The starting design is an antibody Fv modelled against a DUF4219 domain-containing protein from Ophiobolus disseminans.

Target: MASSSALDDQVVSRASVILENQSDWKLWYSMKKQFATVKGVWEYCDPSTTKQPPTVDDEPLDTDSEGKWRKWEIKTNAQRSTLKAIGEVNLEIMRTVARSKLHLIADLLWRC

Starting design: VH: DVQLQESGPGLVKPSQSLSLTCTVTGYSITDAINLNWIRQFPGNKLEWMGYIFFEGNTNYNPSLKSRISITRDTSKNQFFLQLNSVTTEDTATYYCAIITLDGLYWGQGTLVTVSA VL: DIVLTQSPTIMSVSPGEKVTLTCSASSSVNSYGFYWYQQKPGSSPKVWIYSASELESGVPARFSGSGSGTSYSLTISSMEAEDAASYFCLQRSSFPFTFGGGTKLELK

Numbering runs sequentially along each chain. Binder residues carry VH or VL, and unprefixed residues are the target's. The VH loops cover the helix bearing Gln22, Trp25 and Tyr29 and reach the loop at Pro47, while VL lies along the helix bearing His103 and Asp107. The structures, and every verdict on whether binding rises, falls or holds, come from computation rather than measurement.

## Round 1: VH F53S

VH Phe53 lies against Trp25, Tyr29 and Pro47. Replacing it with serine is predicted to leave stability about the same. The serine makes no steady contact, but VH Asp31 gains a salt bridge to Lys26 and VH Glu55 a hydrogen bond to Tyr29, which may compensate.

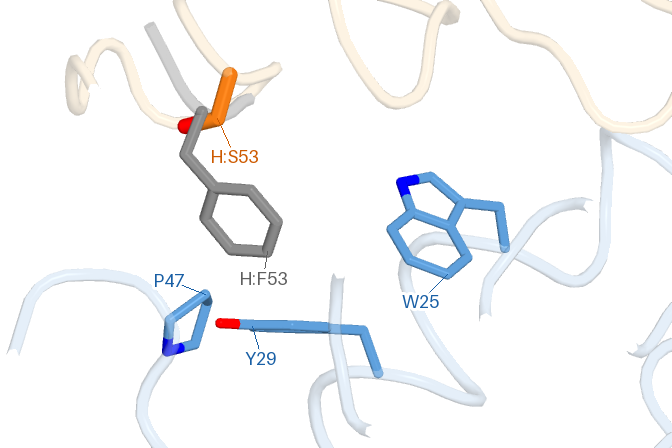
VH F53S beside Trp25, Tyr29 and Pro47, with the old side chain gray, the new one orange and target residues blue. Here and below, any dashes link polar atoms that lie close in one sampled model; some don't hold up in repeat predictions, and the text doesn't count them.

## Round 2: VH D31E, Y51S and G103H

VH Asp31 contacts Gln22, VH Tyr51 hydrogen-bonds to Asp107 and the Pro47 backbone, and VH Gly103 grazes Leu104. Together the mutations make little predicted difference. The glutamate forms a salt bridge with Lys26, perhaps offsetting the serine's loss of contact, while the histidine stays peripheral.

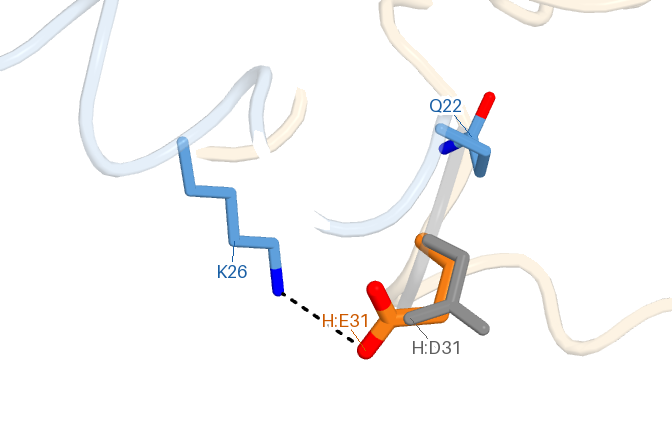
VH D31E with Gln22 and Lys26.

## Round 3: VH D102E and VL Y32W

VH Asp102 brushes Gln22, and VL Tyr32 rests on Met94 and Leu102 while hydrogen-bonding to Arg99. Predicted stability holds level. The glutamate remains marginal, and tryptophan keeps the nonpolar contacts without the Arg99 bond, suggesting that bond is dispensable.

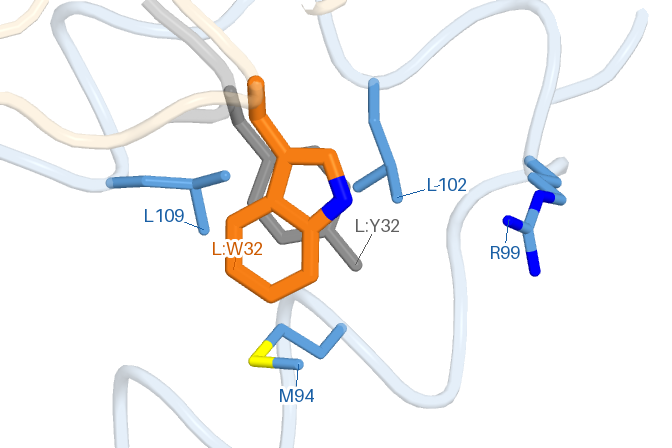
VL Y32W with Met94, Arg99, Leu102 and Leu109.

## Round 4: VL Y32L and E54W

VL Tyr32 again gives up its place on Met94, Leu102 and Arg99, while VL Glu54 has no steady partner. The pair is predicted to be roughly neutral. Leucine retains only Leu102, but the tryptophan settles against Arg99, possibly making up the difference.

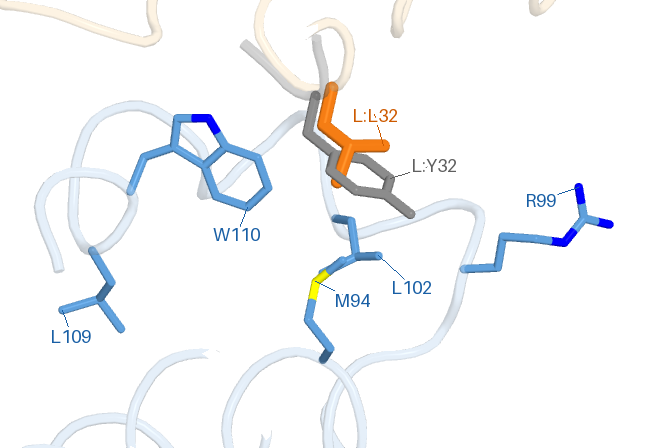
VL Y32L with Met94, Arg99, Leu102, Leu109 and Trp110.

## Round 5: VH D31G and F53R

These mutations replace VH Asp31, on Gln22, and VH Phe53, on Trp25, Tyr29 and Pro47. The complex is predicted to be about as stable as before. Glycine keeps the backbone hydrogen bond to Gln22, which needs no side chain. The arginine pairs with Asp107 as VL Arg92 loses that salt bridge, probably an even trade.

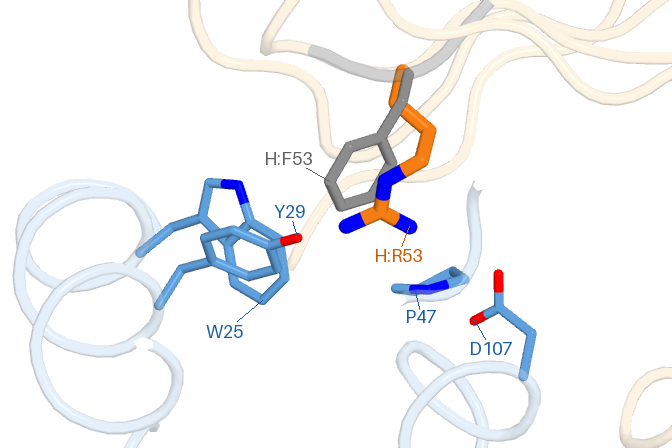
VH F53R with Trp25, Tyr29, Pro47 and Asp107.

## Round 6: VH D102E and VL N30D

VH Asp102 only skims Gln22, and VL Asn30 makes no lasting contact. No appreciable change in stability is predicted. Neither replacement engages the target firmly, which likely explains the indifference.

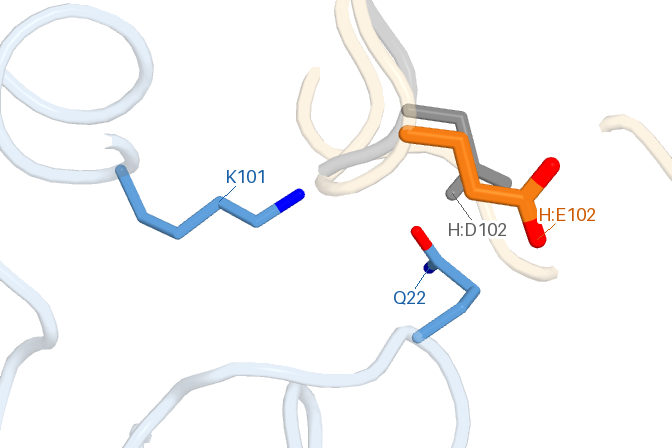
VH D102E near Gln22 and Lys101.

## Round 7: VH F54V and N59H, VL R92Y

VH Phe54 covers Trp25, Lys26 and Tyr29, and VH Asn59 bonds to the Pro47 backbone. VL Arg92 bonds to the backbone of His103 and Leu104 and pairs with Asp107. The combination is predicted to destabilize the complex severely. No reliable binding arrangement emerges, so contacts cannot show which mutation is responsible.

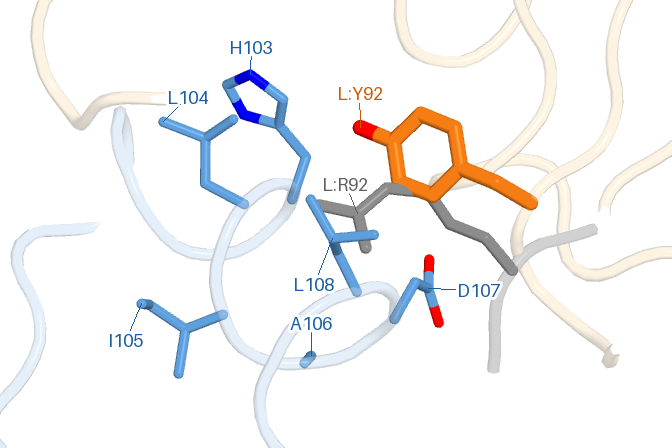
VL R92Y with the target stretch from His103 to Leu108.

## Round 8: VL R92G

Here VL Arg92 alone changes, surrendering its backbone bonds and its Asp107 salt bridge. Predicted stability is essentially unchanged. Glycine hardly reaches Ala106 and Asp107, so the arginine appears less essential than its contacts suggest, though this says little about bulky replacements.

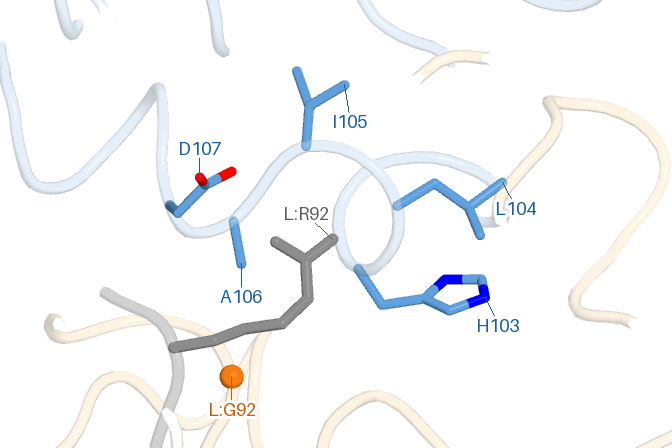
VL R92G with target residues His103 through Asp107.

## Round 9: VH N59S and L104I

VH Asn59 hydrogen-bonds to the Pro47 backbone, and VH Leu104 sits against the target's own Leu104. This pair is predicted to stabilize the complex and becomes the parent sequence. Serine only brushes Pro47 and isoleucine keeps the same partner, so the contacts do not explain the gain.

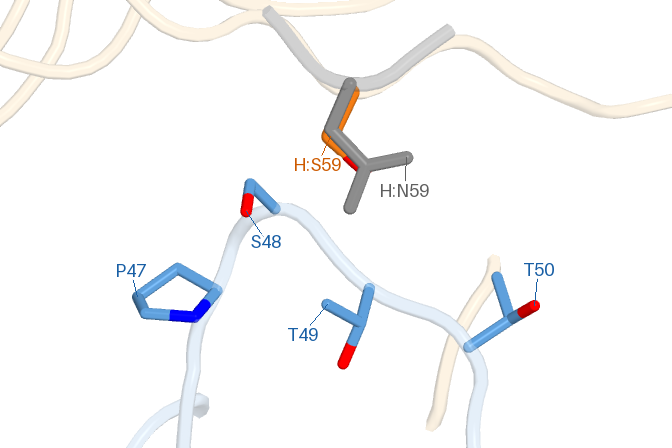
VH N59S beside Pro47, Ser48, Thr49 and Thr50.

## Round 10: VL S93V

In this parent, VL Ser93 touches Trp110 and forms a backbone hydrogen bond with it. Valine brings no real shift in predicted stability. It keeps the packing but loses the bond, while VL Arg92 gains a backbone bond to Asp107, perhaps balancing the loss.

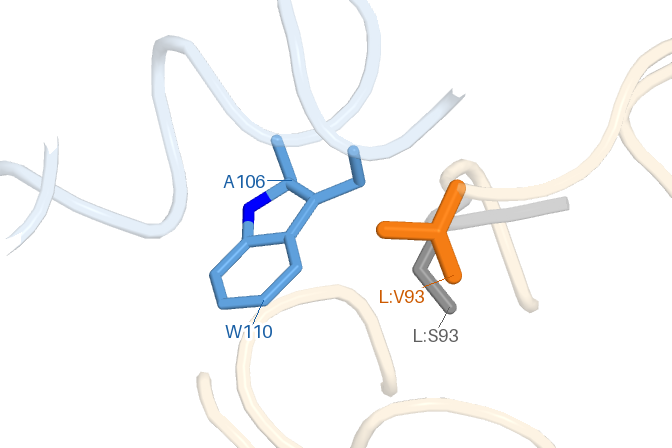
VL S93V with Ala106 and Trp110.

## Round 11: VH A32Q and I33V, VL F97K

VH Ala32 grazes Gln22 and Trp25, VH Ile33 leans on Trp25, and VL Phe97 lies against Asp107. A large destabilization is predicted. Glutamine bonds to Gln22 and lysine pairs with Asp107, but valine loses Trp25. The new polar contacts may not repay the lost packing and the cost of burying a charge.

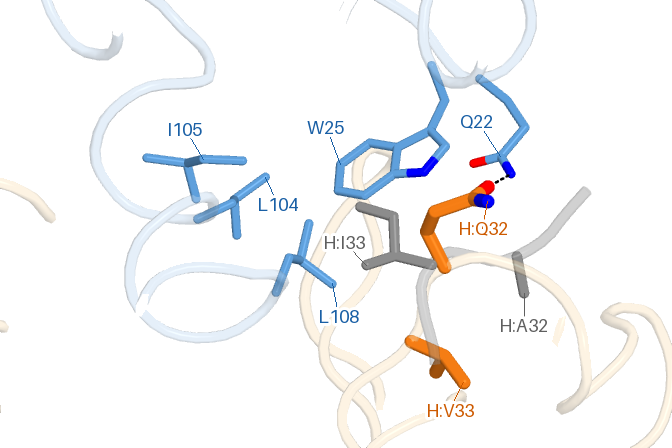
VH A32Q and I33V with Gln22, Trp25, Leu104, Ile105 and Leu108.

## Round 12: VH Y51F, VL N30K and S94I

VH Tyr51 hydrogen-bonds to Asp107, VL Asn30 now touches Trp110, and VL Ser94 skims it. The trio is predicted to stabilize the complex and is carried forward. The phenylalanine nestles against Pro47, Asp107 and Trp110, while VH Asn34 takes up bonding to Asp107 and VH Asn57 bonds to Asp46 and Ser48. With the lysine and isoleucine scarcely engaged, that rearrangement is a plausible cause, though no mutation is isolated.

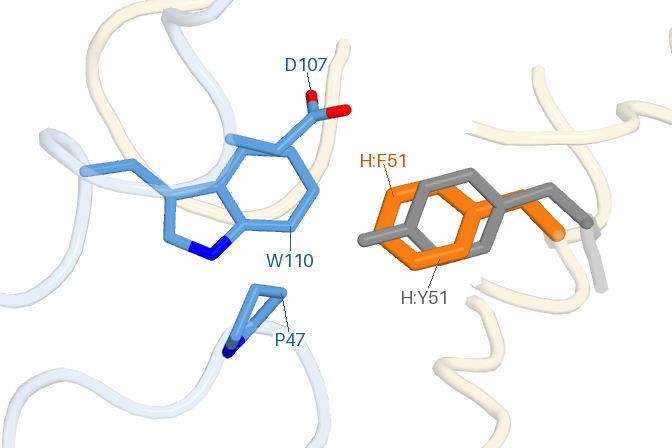
VH Y51F with Pro47, Asp107 and Trp110.

## Round 13: VH F53Y, L101Q and D102Q

VH Phe53 contacts Trp25, Tyr29, Pro47 and Leu108. VH Leu101 fits among Leu19, Asn21, Gln22, Trp25, Lys101 and Leu104, while VH Asp102 grazes Gln22. These mutations are predicted to destabilize the complex. The tyrosine loses Trp25, and VH Gln101 keeps only Leu19, Trp25 and a backbone bond to Lys101. Since the other two positions have tolerated change, poorer filling of this pocket is the likeliest reason.

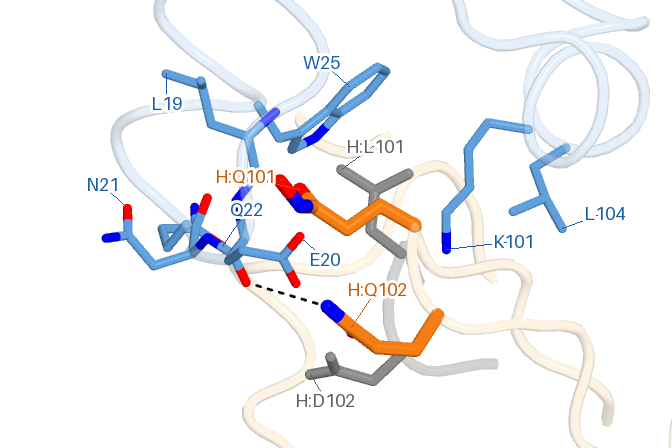
VH L101Q and D102Q with Leu19, Asn21, Gln22, Trp25, Lys101 and Leu104.

## Round 14: VH E55V

In the current parent, VH Glu55 lies on Tyr29, hydrogen-bonds to it and forms a salt bridge with Lys33. Valine is predicted to destabilize the complex. It barely reaches Tyr29 and can make neither polar interaction, so the carboxylate probably matters here.

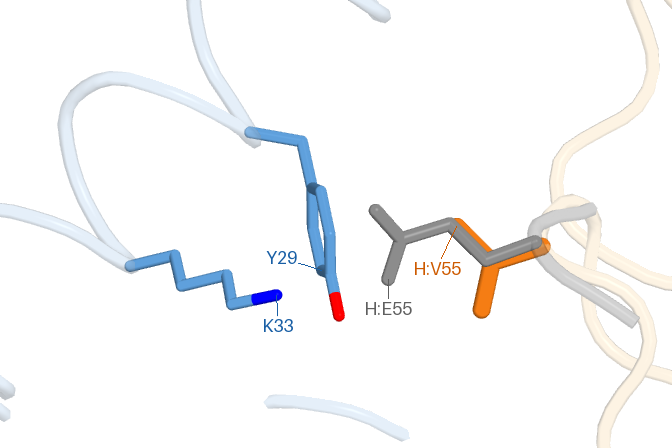
VH E55V with Tyr29 and Lys33.

## Round 15: VH L101R and VL Y32E

VH Leu101 occupies the pocket by Leu19 and Trp25, and VL Tyr32 now covers Met94, Leu102, Ala106 and Leu109. The predicted result is a sharply destabilized complex. Arginine loses Leu19, Trp25 and Leu104, and glutamate only skims its neighbours. Both put charge on largely nonpolar surfaces, so either could be responsible.

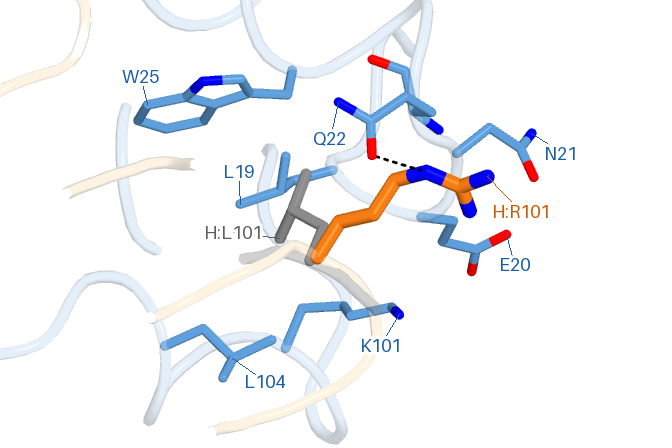
VH L101R with Leu19, Asn21, Gln22, Trp25, Lys101 and Leu104.

## Round 16: VH Y27R and N34F

VH Tyr27 hydrogen-bonds to Gln22, and VH Asn34 to Asp107. Predicted to stabilize the complex, this pair gives the next parent sequence. The arginine only brushes Gln22, whereas the phenylalanine presses on Pro47 and Asp107. Extra packing beside VH Phe51 may outweigh the lost hydrogen bonds, although neither mutation is tested alone.

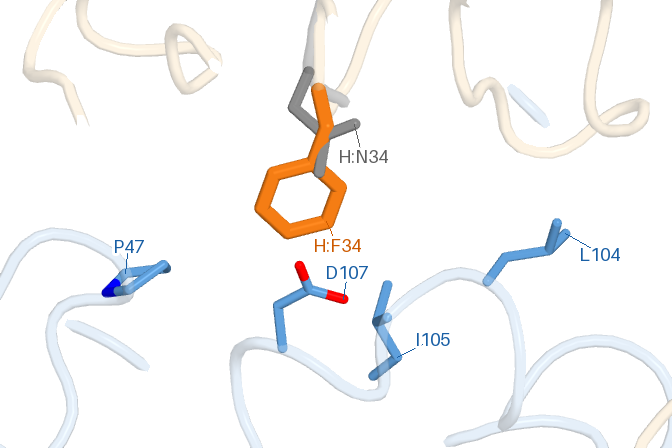
VH N34F with Pro47, Leu104, Ile105 and Asp107.

## Round 17: VH F51H and VL R92L

VH Phe51 rests on Pro47 and Asp107. VL Arg92 touches Ala106 and holds its bonds to His103, Leu104 and Asp107. Changing both is predicted to destabilize the complex greatly. Histidine makes no steady contact, leucine shifts to Leu108, and VH Phe34 leaves Pro47. Each position accepted a small residue earlier, so the cost may come from these particular side chains or from disturbing both in this parent.

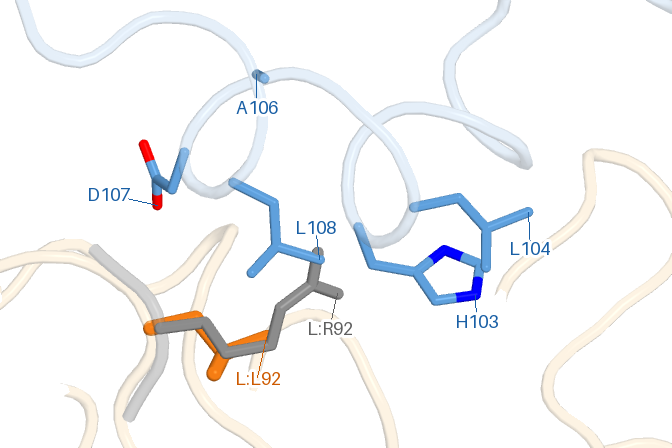
VL R92L with His103, Leu104, Ala106, Asp107 and Leu108.

## Round 18: VL F97W

VL Phe97 lies against Asp107. Tryptophan is predicted to stabilize the complex, and the mutation is kept. It hydrogen-bonds to Asp107, presumably through the indole NH, while VH Trp48 gains contact with Trp110 and VH Phe53 with Leu108. Unlike the earlier lysine, it offers a donor while keeping aromatic bulk, which probably suits this site.

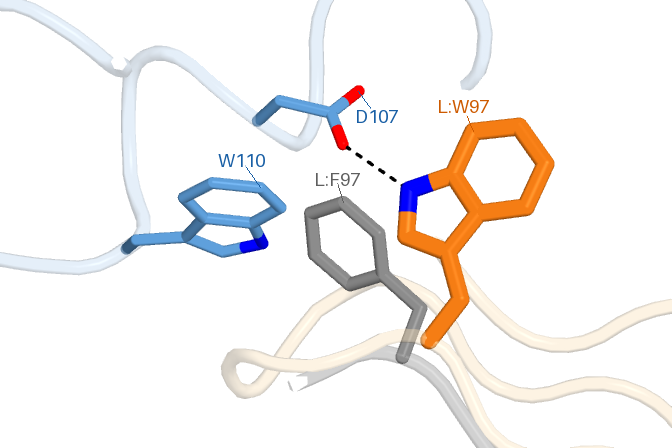
VL F97W with Asp107 and Trp110.

## The resulting design

The round 18 design is the best overall and is predicted to form a far more stable complex than the start. It carries VH Y27R, N34F, Y51F, N59S and L104I, with VL N30K, S94I and F97W.

Final design: VH: DVQLQESGPGLVKPSQSLSLTCTVTGRSITDAIFLNWIRQFPGNKLEWMGFIFFEGNTSYNPSLKSRISITRDTSKNQFFLQLNSVTTEDTATYYCAIITLDGIYWGQGTLVTVSA VL: DIVLTQSPTIMSVSPGEKVTLTCSASSSVKSYGFYWYQQKPGSSPKVWIYSASELESGVPARFSGSGSGTSYSLTISSMEAEDAASYFCLQRSIFPWTFGGGTKLELK

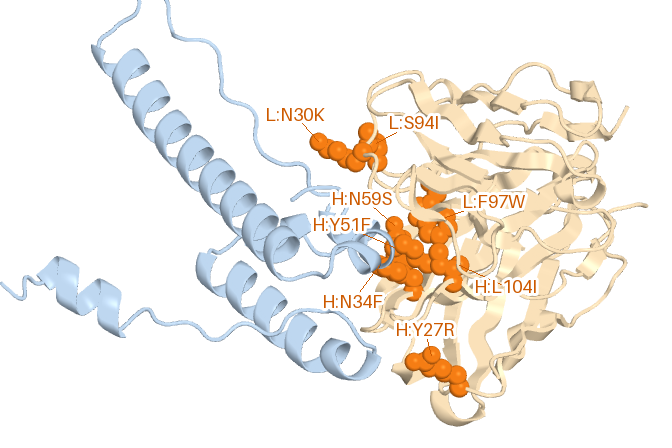
The whole final complex, with the target pale blue, the binder pale orange and side chains that differ from the start as orange spheres.

The predictions favor aromatic packing around Pro47, Asp107 and Trp110, supplied by VH Phe34 and Phe51, with VL Trp97 donating a hydrogen bond to Asp107. VL Arg92 adds a salt bridge, although glycine was tolerated there early on. Near Tyr29 and Lys33, they favor an acidic residue at VH 55. These preferences are firmest for VL Trp97 and VH Glu55, whose effects were isolated.

Elsewhere the favored designs keep VH Leu101 in the pocket by Leu19 and Trp25, VH Ile33 and Phe54 on Trp25, and a hydrophobic residue at VL 32 over Leu102. On the evidence of combined mutations, the predictions argue against polar or charged residues at VH 101, glutamate at VL 32, lysine at VL 97, and tyrosine or leucine at VL 92. A new salt bridge does not by itself bring a predicted gain.